User: Here is the target, a phage ABA sandwich domain-containing protein, or possibly one domain of it: MTEQQIIVTLATKVMGWKRYQETDFWFGDNGNLFNSSFWNPMENIADAWMIVEKFKNGDPILRAKFAVLLPVLIYEIEPKDICKAAMKVVEQGGSNSEKGLRVQNHSEHLLG

And here is the starting minibinder, 74 residues long: NKAFKILSELVKKVKEFFQDFLDSESEKTIKKFEKAVEDLKEFLENNDFDKFLVDQVYSFIDRLKDLLDDVINN

In silico complex, binder last:
């Protein structure tokens, strides 16, 4: 998979965003249209952390599957590590429970 | 370095048994995970690894245990 294909998959399968036809635009959480160039979790840690937050607030099994795939050394976690872990979970869950991830990502804060 | 290779293999076993539990939810995989964690801890205690690395591995183990508890209670 190319880097762009990974970004598209994560935007749709993890963030729940819808691609506008065959363009480089997304429909975001509010239905707002925005250019895909504003989100690059492969290179931007803030963008990648949005993926982390989706898993943290989602299904406990998917959260655990995601977390175990991250590097042990937390200071060495890079955007691509987050994306790689998320892709692996999506490939497992995407064949079986894609809807479950999107629904649970709508849920509550786990932060105390 | 042979110690780092063994450490990496022990971490890999912990991850594999954790993943096996997430796929099966079997009590046997929990026991294998716990055994792998104990083996990893013993290896760390018996070798002179950098304190930062040891602290990070223990933190990793603690995070996995918290995630496991969360999965079991849901």

Where do they meet?

Expert: Binder helices 1 and 3 lie against a largely hydrophobic stretch of the target, from Pro60 to Tyr75, that includes Ala64, Val68 and Val72. The target's Arg63 and Lys65 add positive charges. All structures and substitution effects here are computed by a model, not measured.

User: The first design is L22Q+E25W+L64A+L67I. Leu22 rests on the target's Ala64 and Lys65, Glu25 grazes its Ile61, Leu64 meets its Val68, and Leu67 covers its Arg63 and Ala64. What happens?

Expert: The combination is predicted to be very harmful, and no reliable complex emerges. Altering three leucines probably disrupts hydrophobic packing, though no single substitution can be blamed.

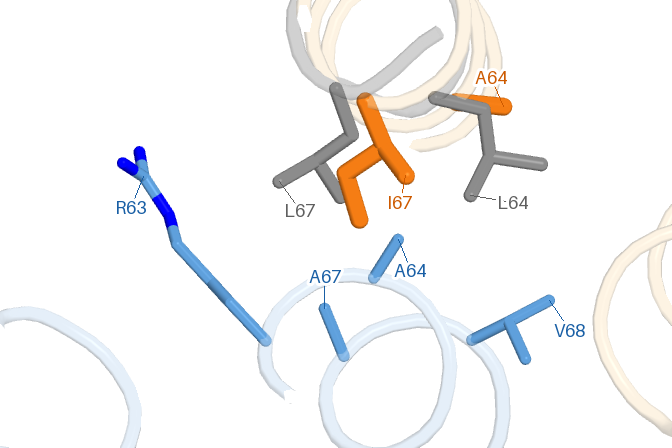
L67I and L64A on the earlier pose near target Arg63, Ala64, Ala67 and Val68, with old side chains gray, new ones orange and target residues blue. In every panel, a dashed line is a polar contact in that particular model; a bond that most other predictions lack is treated as absent in the text.

User: What about N74Q? The binder's last residue only brushes target Pro60.

Expert: It is predicted to improve binding, and this design becomes the current lead. Gln74 makes no consistent target contact here, so the contacts leave the gain unexplained.

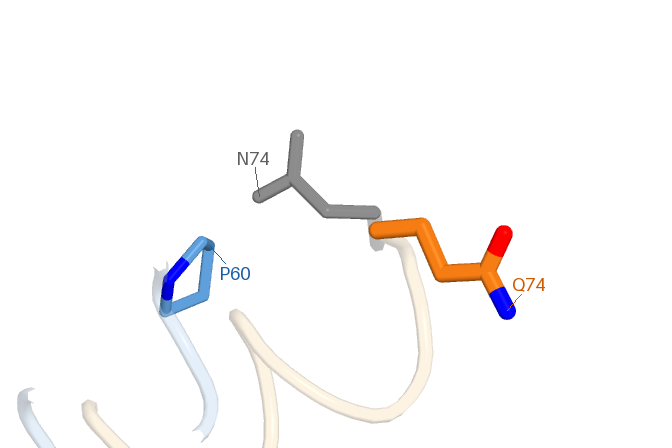
N74Q beside target Pro60.

User: In helix 1, Asp23 forms a salt bridge with target Lys65. What does D23N do?

Expert: It is predicted to be harmless, with no real gain, and the lead stays. The pose shifts and Asn23 only grazes Lys65, suggesting that the charge pair is dispensable.

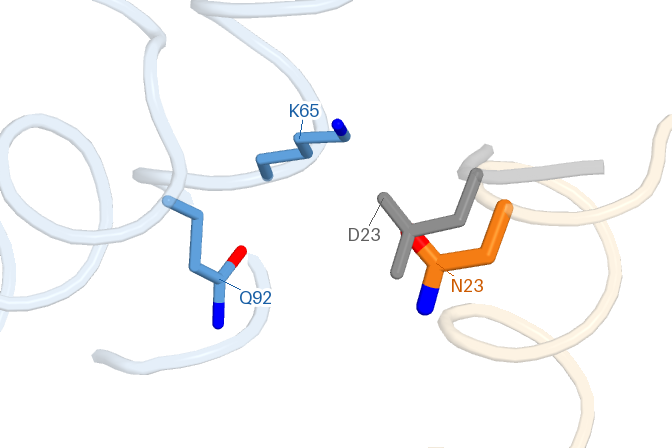
D23N with target Lys65 and Gln92.

User: And Q19Y, where the glutamine lies against target Val68?

Expert: Predicted binding is about the same, so it is not kept. In a shifted pose, Tyr19 reaches the target's Lys65, Val68, Leu69 and Gln92, hydrogen bonding to the last. Extra contacts need not bring an advantage.

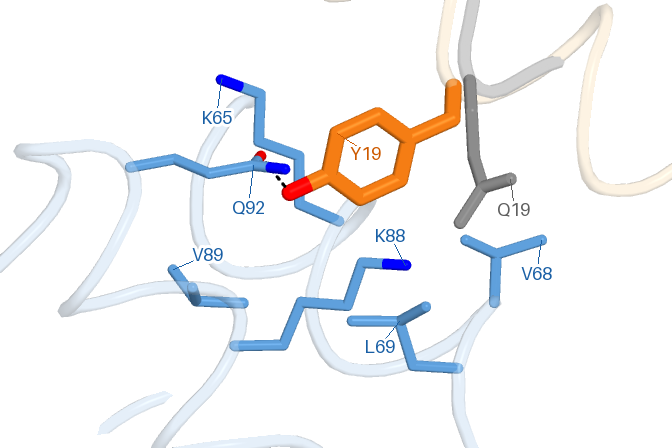
Q19Y among target Lys65, Val68, Leu69, Lys88, Val89 and Gln92.

User: Next is L22W+E25D+Q56E+D70P. Leu22 sits on target Ala64 and Lys65, Glu25 skims target Ile61, Gln56 contacts target Leu73, and Asp70 pairs with target Arg63.

Expert: Together they are predicted to impair binding severely, leaving no dependable pose. Proline could break helix 3 while removing a salt bridge, and tryptophan may crowd position 22, but these effects cannot be separated.

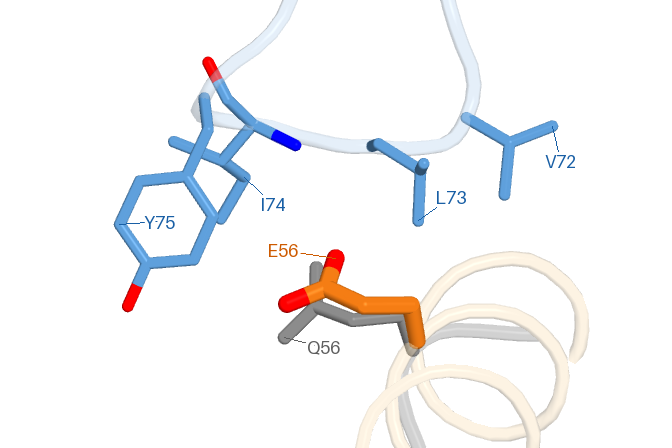
Q56E on the earlier pose, with target Val72, Leu73, Ile74 and Tyr75.

User: How does L64F fare? The leucine, in helix 3, leans on target Val68.

Expert: It is predicted to be highly harmful, and the model cannot place the binder with confidence. Phenylalanine is hydrophobic too, so its larger, flat ring may simply not fit.

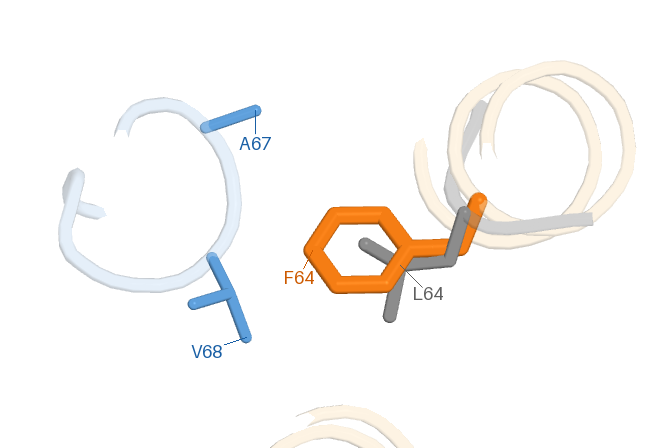
L64F near target Ala67 and Val68.

User: And F18L? This helix 1 ring spans target Ala64 and Val68.

Expert: The predicted harm is large. Leu18 keeps the contact with Val68 but loses Ala64, so a smaller side chain probably leaves the patch underfilled.

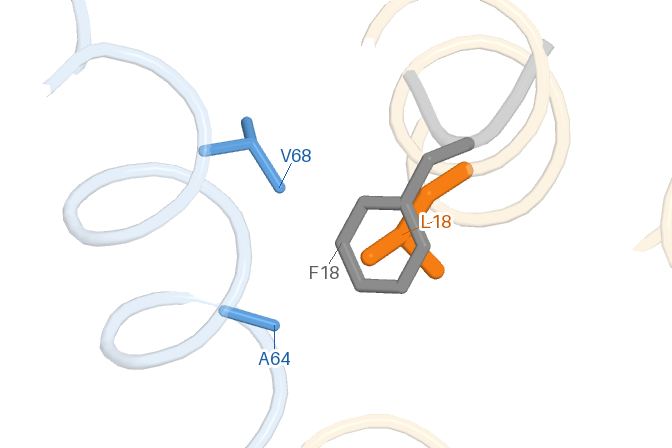
F18L with target Ala64 and Val68.

User: What of F18K+L64K? Both original residues touch target Val68, and Phe18 also touches target Ala64.

Expert: The pair is predicted to impair binding greatly. No credible pose remains, plausibly because burying two charges against a nonpolar surface is costly.

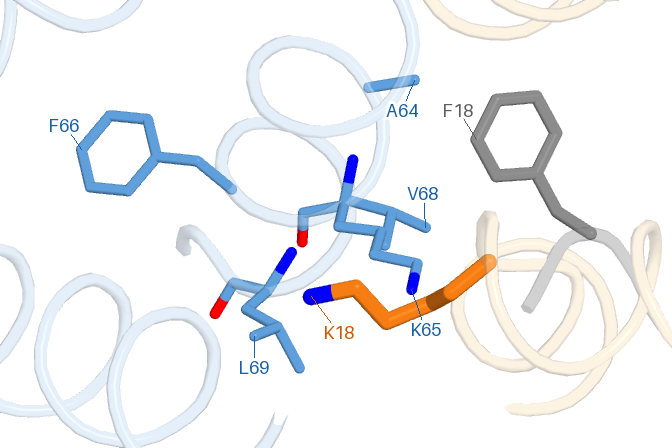
F18K on the earlier pose, with target Ala64, Lys65, Phe66, Val68 and Leu69.

User: Phe60, in helix 3, lies on target Val72. What does F60Y do?

Expert: This one is predicted to be helpful and becomes the current lead. Tyr60 still covers Val72 and adds a hydrogen bond to the backbone of target Val68, although binder Lys15 loses its bond to the backbone of target Leu70. The hydroxyl probably helps by supplying a polar partner while the ring stays in place.

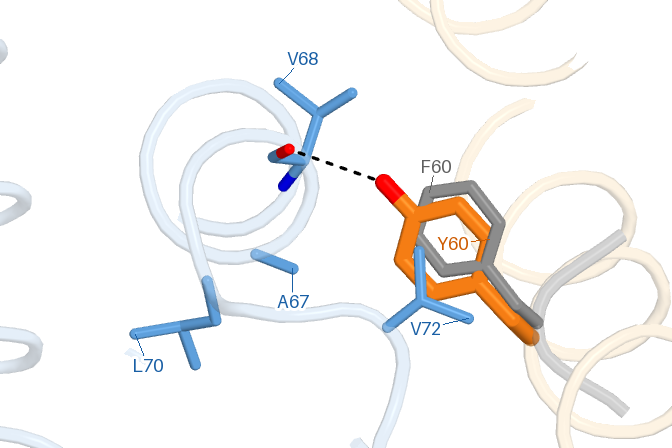
F60Y with target Ala67, Val68, Leu70 and Val72.

User: Then Y60Q, replacing the tyrosine that contacts target Val72 and the Val68 backbone?

Expert: Binding is predicted to be badly impaired, with no trustworthy pose. Glutamine can hydrogen bond but lacks a ring, which suggests that aromatic packing is the main requirement.

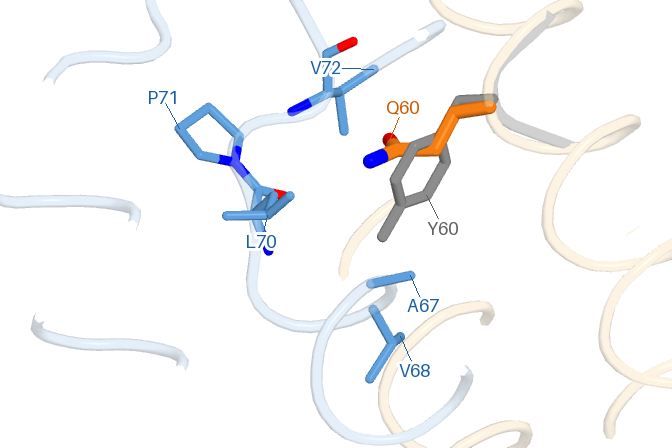
Y60Q on the earlier pose, with target Ala67, Val68, Leu70, Pro71 and Val72.

User: Consider K15N+S59P+L67F+V71I. Lys15 lies along target Val68, Ser59 has no lasting contact, Leu67 covers target Arg63 and Ala64, and Val71 meets target Pro60 and Ile61.

Expert: This set is predicted to be very harmful, and the binder finds no convincing placement. A proline within helix 3 is one suspect, and added bulk at 67 and 71 is another.

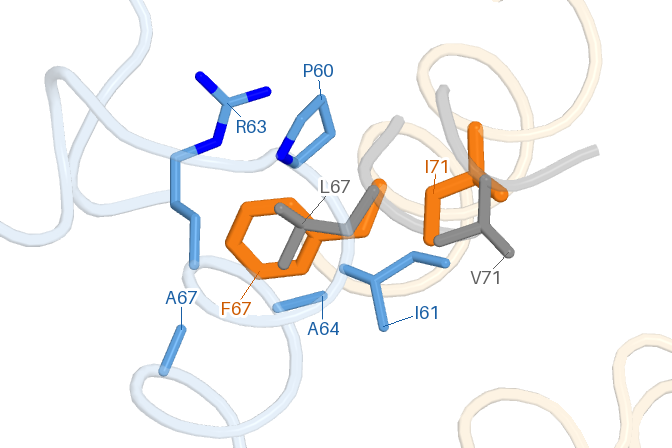
L67F and V71I with target Pro60, Ile61, Arg63, Ala64 and Ala67.

User: What about V11I+Q19M+D23N+Q56E? On the target, Val11 grazes Val72, Gln19 touches Val68, Asp23 pairs with Lys65, and Gln56 touches Leu73 and hydrogen bonds to the Ile74 backbone.

Expert: The four are predicted to improve binding, giving a new current lead. Ile11 settles on Val72, Met19 lies on target Lys65 and Leu69, and Asn23 hydrogen bonds to Lys65. Glu56 keeps Leu73 but loses the backbone bond, while binder Lys15 regains its bond to target Leu70. Fuller hydrophobic packing may explain the gain, though no substitution can claim it alone.

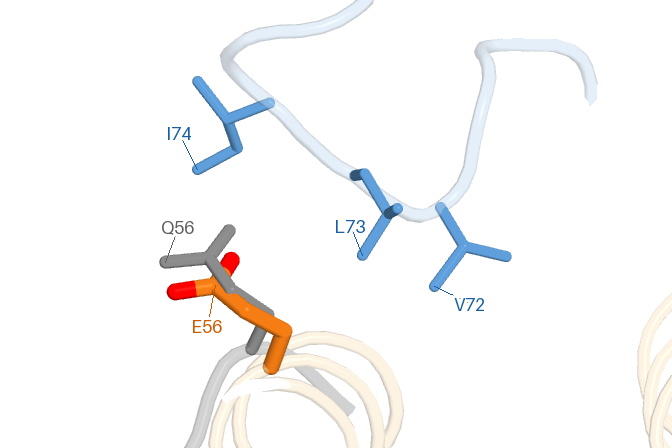
Q56E with target Val72, Leu73 and Ile74.

User: Asn23 now hydrogen bonds to target Lys65. How does N23H do?

Expert: It is predicted to be harmful. His23 holds no regular target contact, so its ring may be less suited to meeting the lysine than the compact aspartate or asparagine.

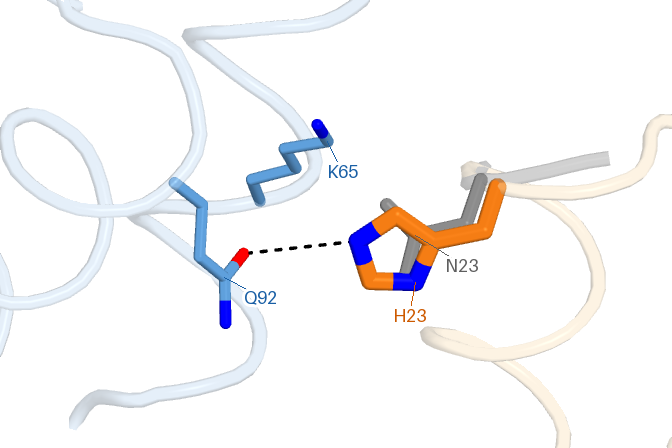
N23H with target Lys65 and Gln92.

User: Next comes S24T+E25Q+K31S+Y60F. Ser24 and Lys31 make no persistent target contact, Glu25 brushes target Ile61, and Tyr60 engages target Val72 and the Val68 backbone.

Expert: Overall it is predicted to be harmless, and the lead is unchanged. Thr24 and Ser31 stay clear, and Gln25 still brushes Ile61. Phe60 keeps Val72 without the hydrogen bond, and binder Ile11 loses Val72. The hydroxyl thus seems less vital than the ring, though the other substitutions could mask a cost.

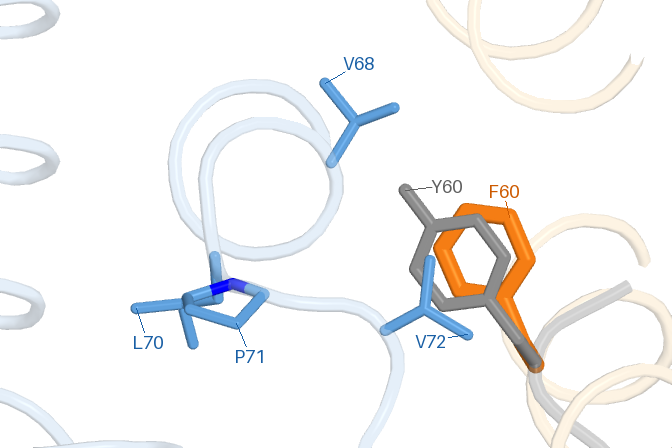
Y60F with target Val68, Leu70, Pro71 and Val72.

User: And V71Y, near the end of helix 3, where valine sits on target Pro60 and Ile61?

Expert: A steep loss of binding is predicted. Tyr71 touches Ile61 but not Pro60, and binder Asp70 loses its salt bridge to target Arg63. The ring is probably too bulky for this end of the helix to sit closely.

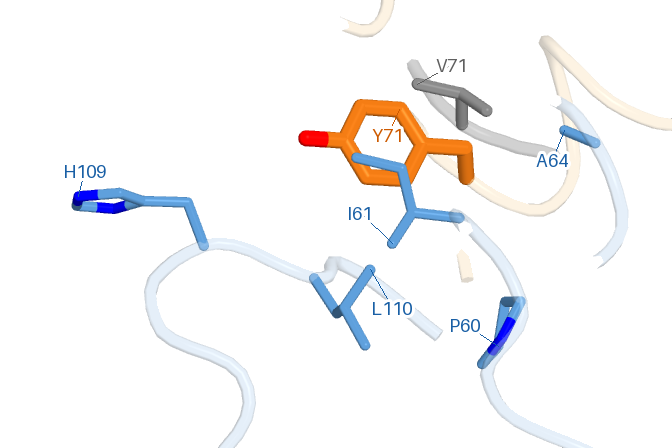
V71Y with target Pro60, Ile61, Ala64, His109 and Leu110.

User: What does S8K+V57I do? Ser8 has no stable target contact, and Val57 just reaches target Val72.

Expert: It is predicted to be helpful and takes over as the current lead. Lys8 skims target Leu110 and Leu111. Ile57 packs against Leu111, joined by binder Leu53 and by Ile11, which leaves Val72. A hydrophobic cluster around the target's C-terminal tail is the likely benefit, though neither substitution is isolated.

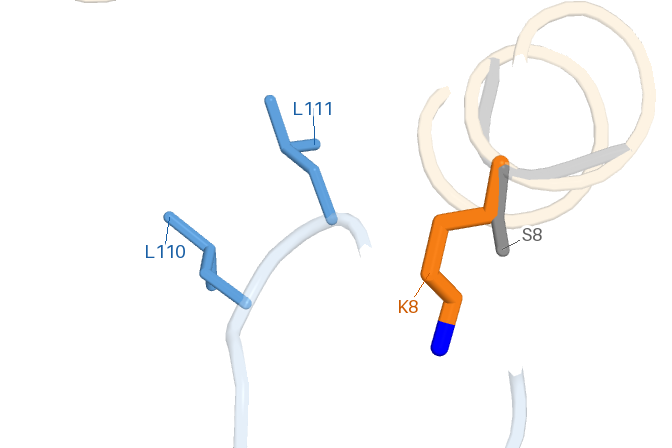
S8K near target Leu110 and Leu111, with the old binder laid onto the new pose.

User: How about E16K? The glutamate makes only glancing contact with target Val103.

Expert: Reversing that charge is predicted to impair binding. Lys16 makes no sustained contact, the pose shifts, and binder Ile11, Leu53 and Ile57 all lose target Leu111, with Ile11 returning to Val72. Losing that cluster may be the cost, although the contacts do not show why it happens.

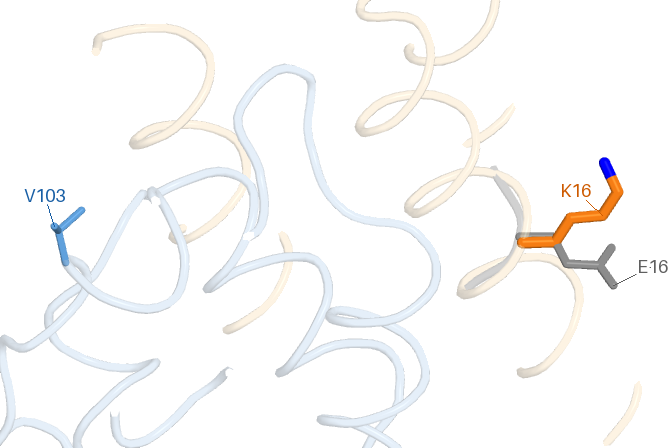
E16K beside target Val103.

User: And K31S alone? Lys31, in helix 2, has no regular contact with the target.

Expert: It is predicted to make little difference and is not carried forward. Ser31 also stays clear of the target, which probably explains the tolerance. Elsewhere, binder Met19 gains target Val103 and Asn23 bonds to the backbone of target Leu101, without evident benefit.

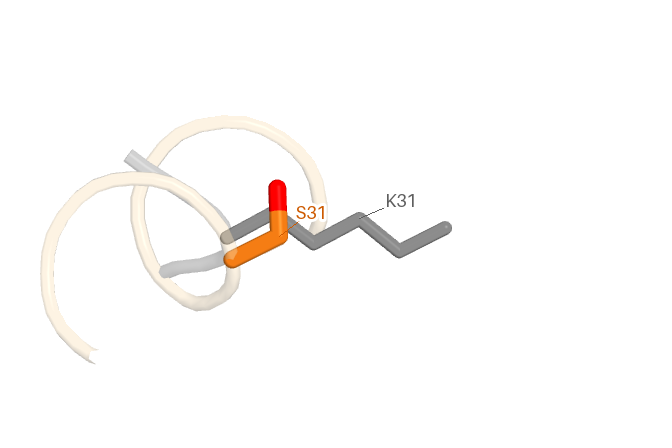
K31S, with no target residue close enough to be drawn.

User: Which design is best overall?

Expert: The one carrying S8K+V11I+Q19M+D23N+Q56E+V57I+F60Y+N74Q, which has a confidently modelled interface and is predicted to bind far better than the start: NKAFKILKELIKKVKEFFMDFLNSESEKTIKKFEKAVEDLKEFLENNDFDKFLVDEIYSYIDRLKDLLDDVINQ

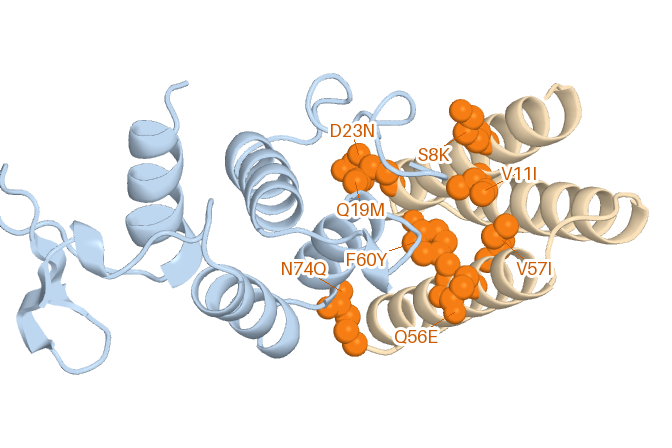
The whole final complex, with the target pale blue, the binder pale orange and side chains that differ from the start as orange spheres.

User: So what does this target want from a binder?

Expert: The predictions favor close hydrophobic packing around the target's Ala64 and Val68, with phenylalanine at binder position 18 and leucine at 64. The leucines at 22 and 67 flank them, although these are only altered in combinations. Position 60 needs an aromatic ring on target Val72, preferably tyrosine, and compact Val71 suits target Pro60 and Ile61.

Around that center, the predictions favor designs with binder Ile11, Leu53 and Ile57 gathered on target Leu111, Met19 against target Leu69, and a small polar residue at 23 facing target Lys65. Binder Asp70 pairs with target Arg63, and Lys15 reaches the target's Leu70 backbone.

They argue against shrinking Phe18, removing the ring at 60, and placing rings at 64 or 71, histidine at 23 or lysine at 16. Charges in the hydrophobic center and prolines in helix 3 also look risky, though that evidence comes only from combined substitutions.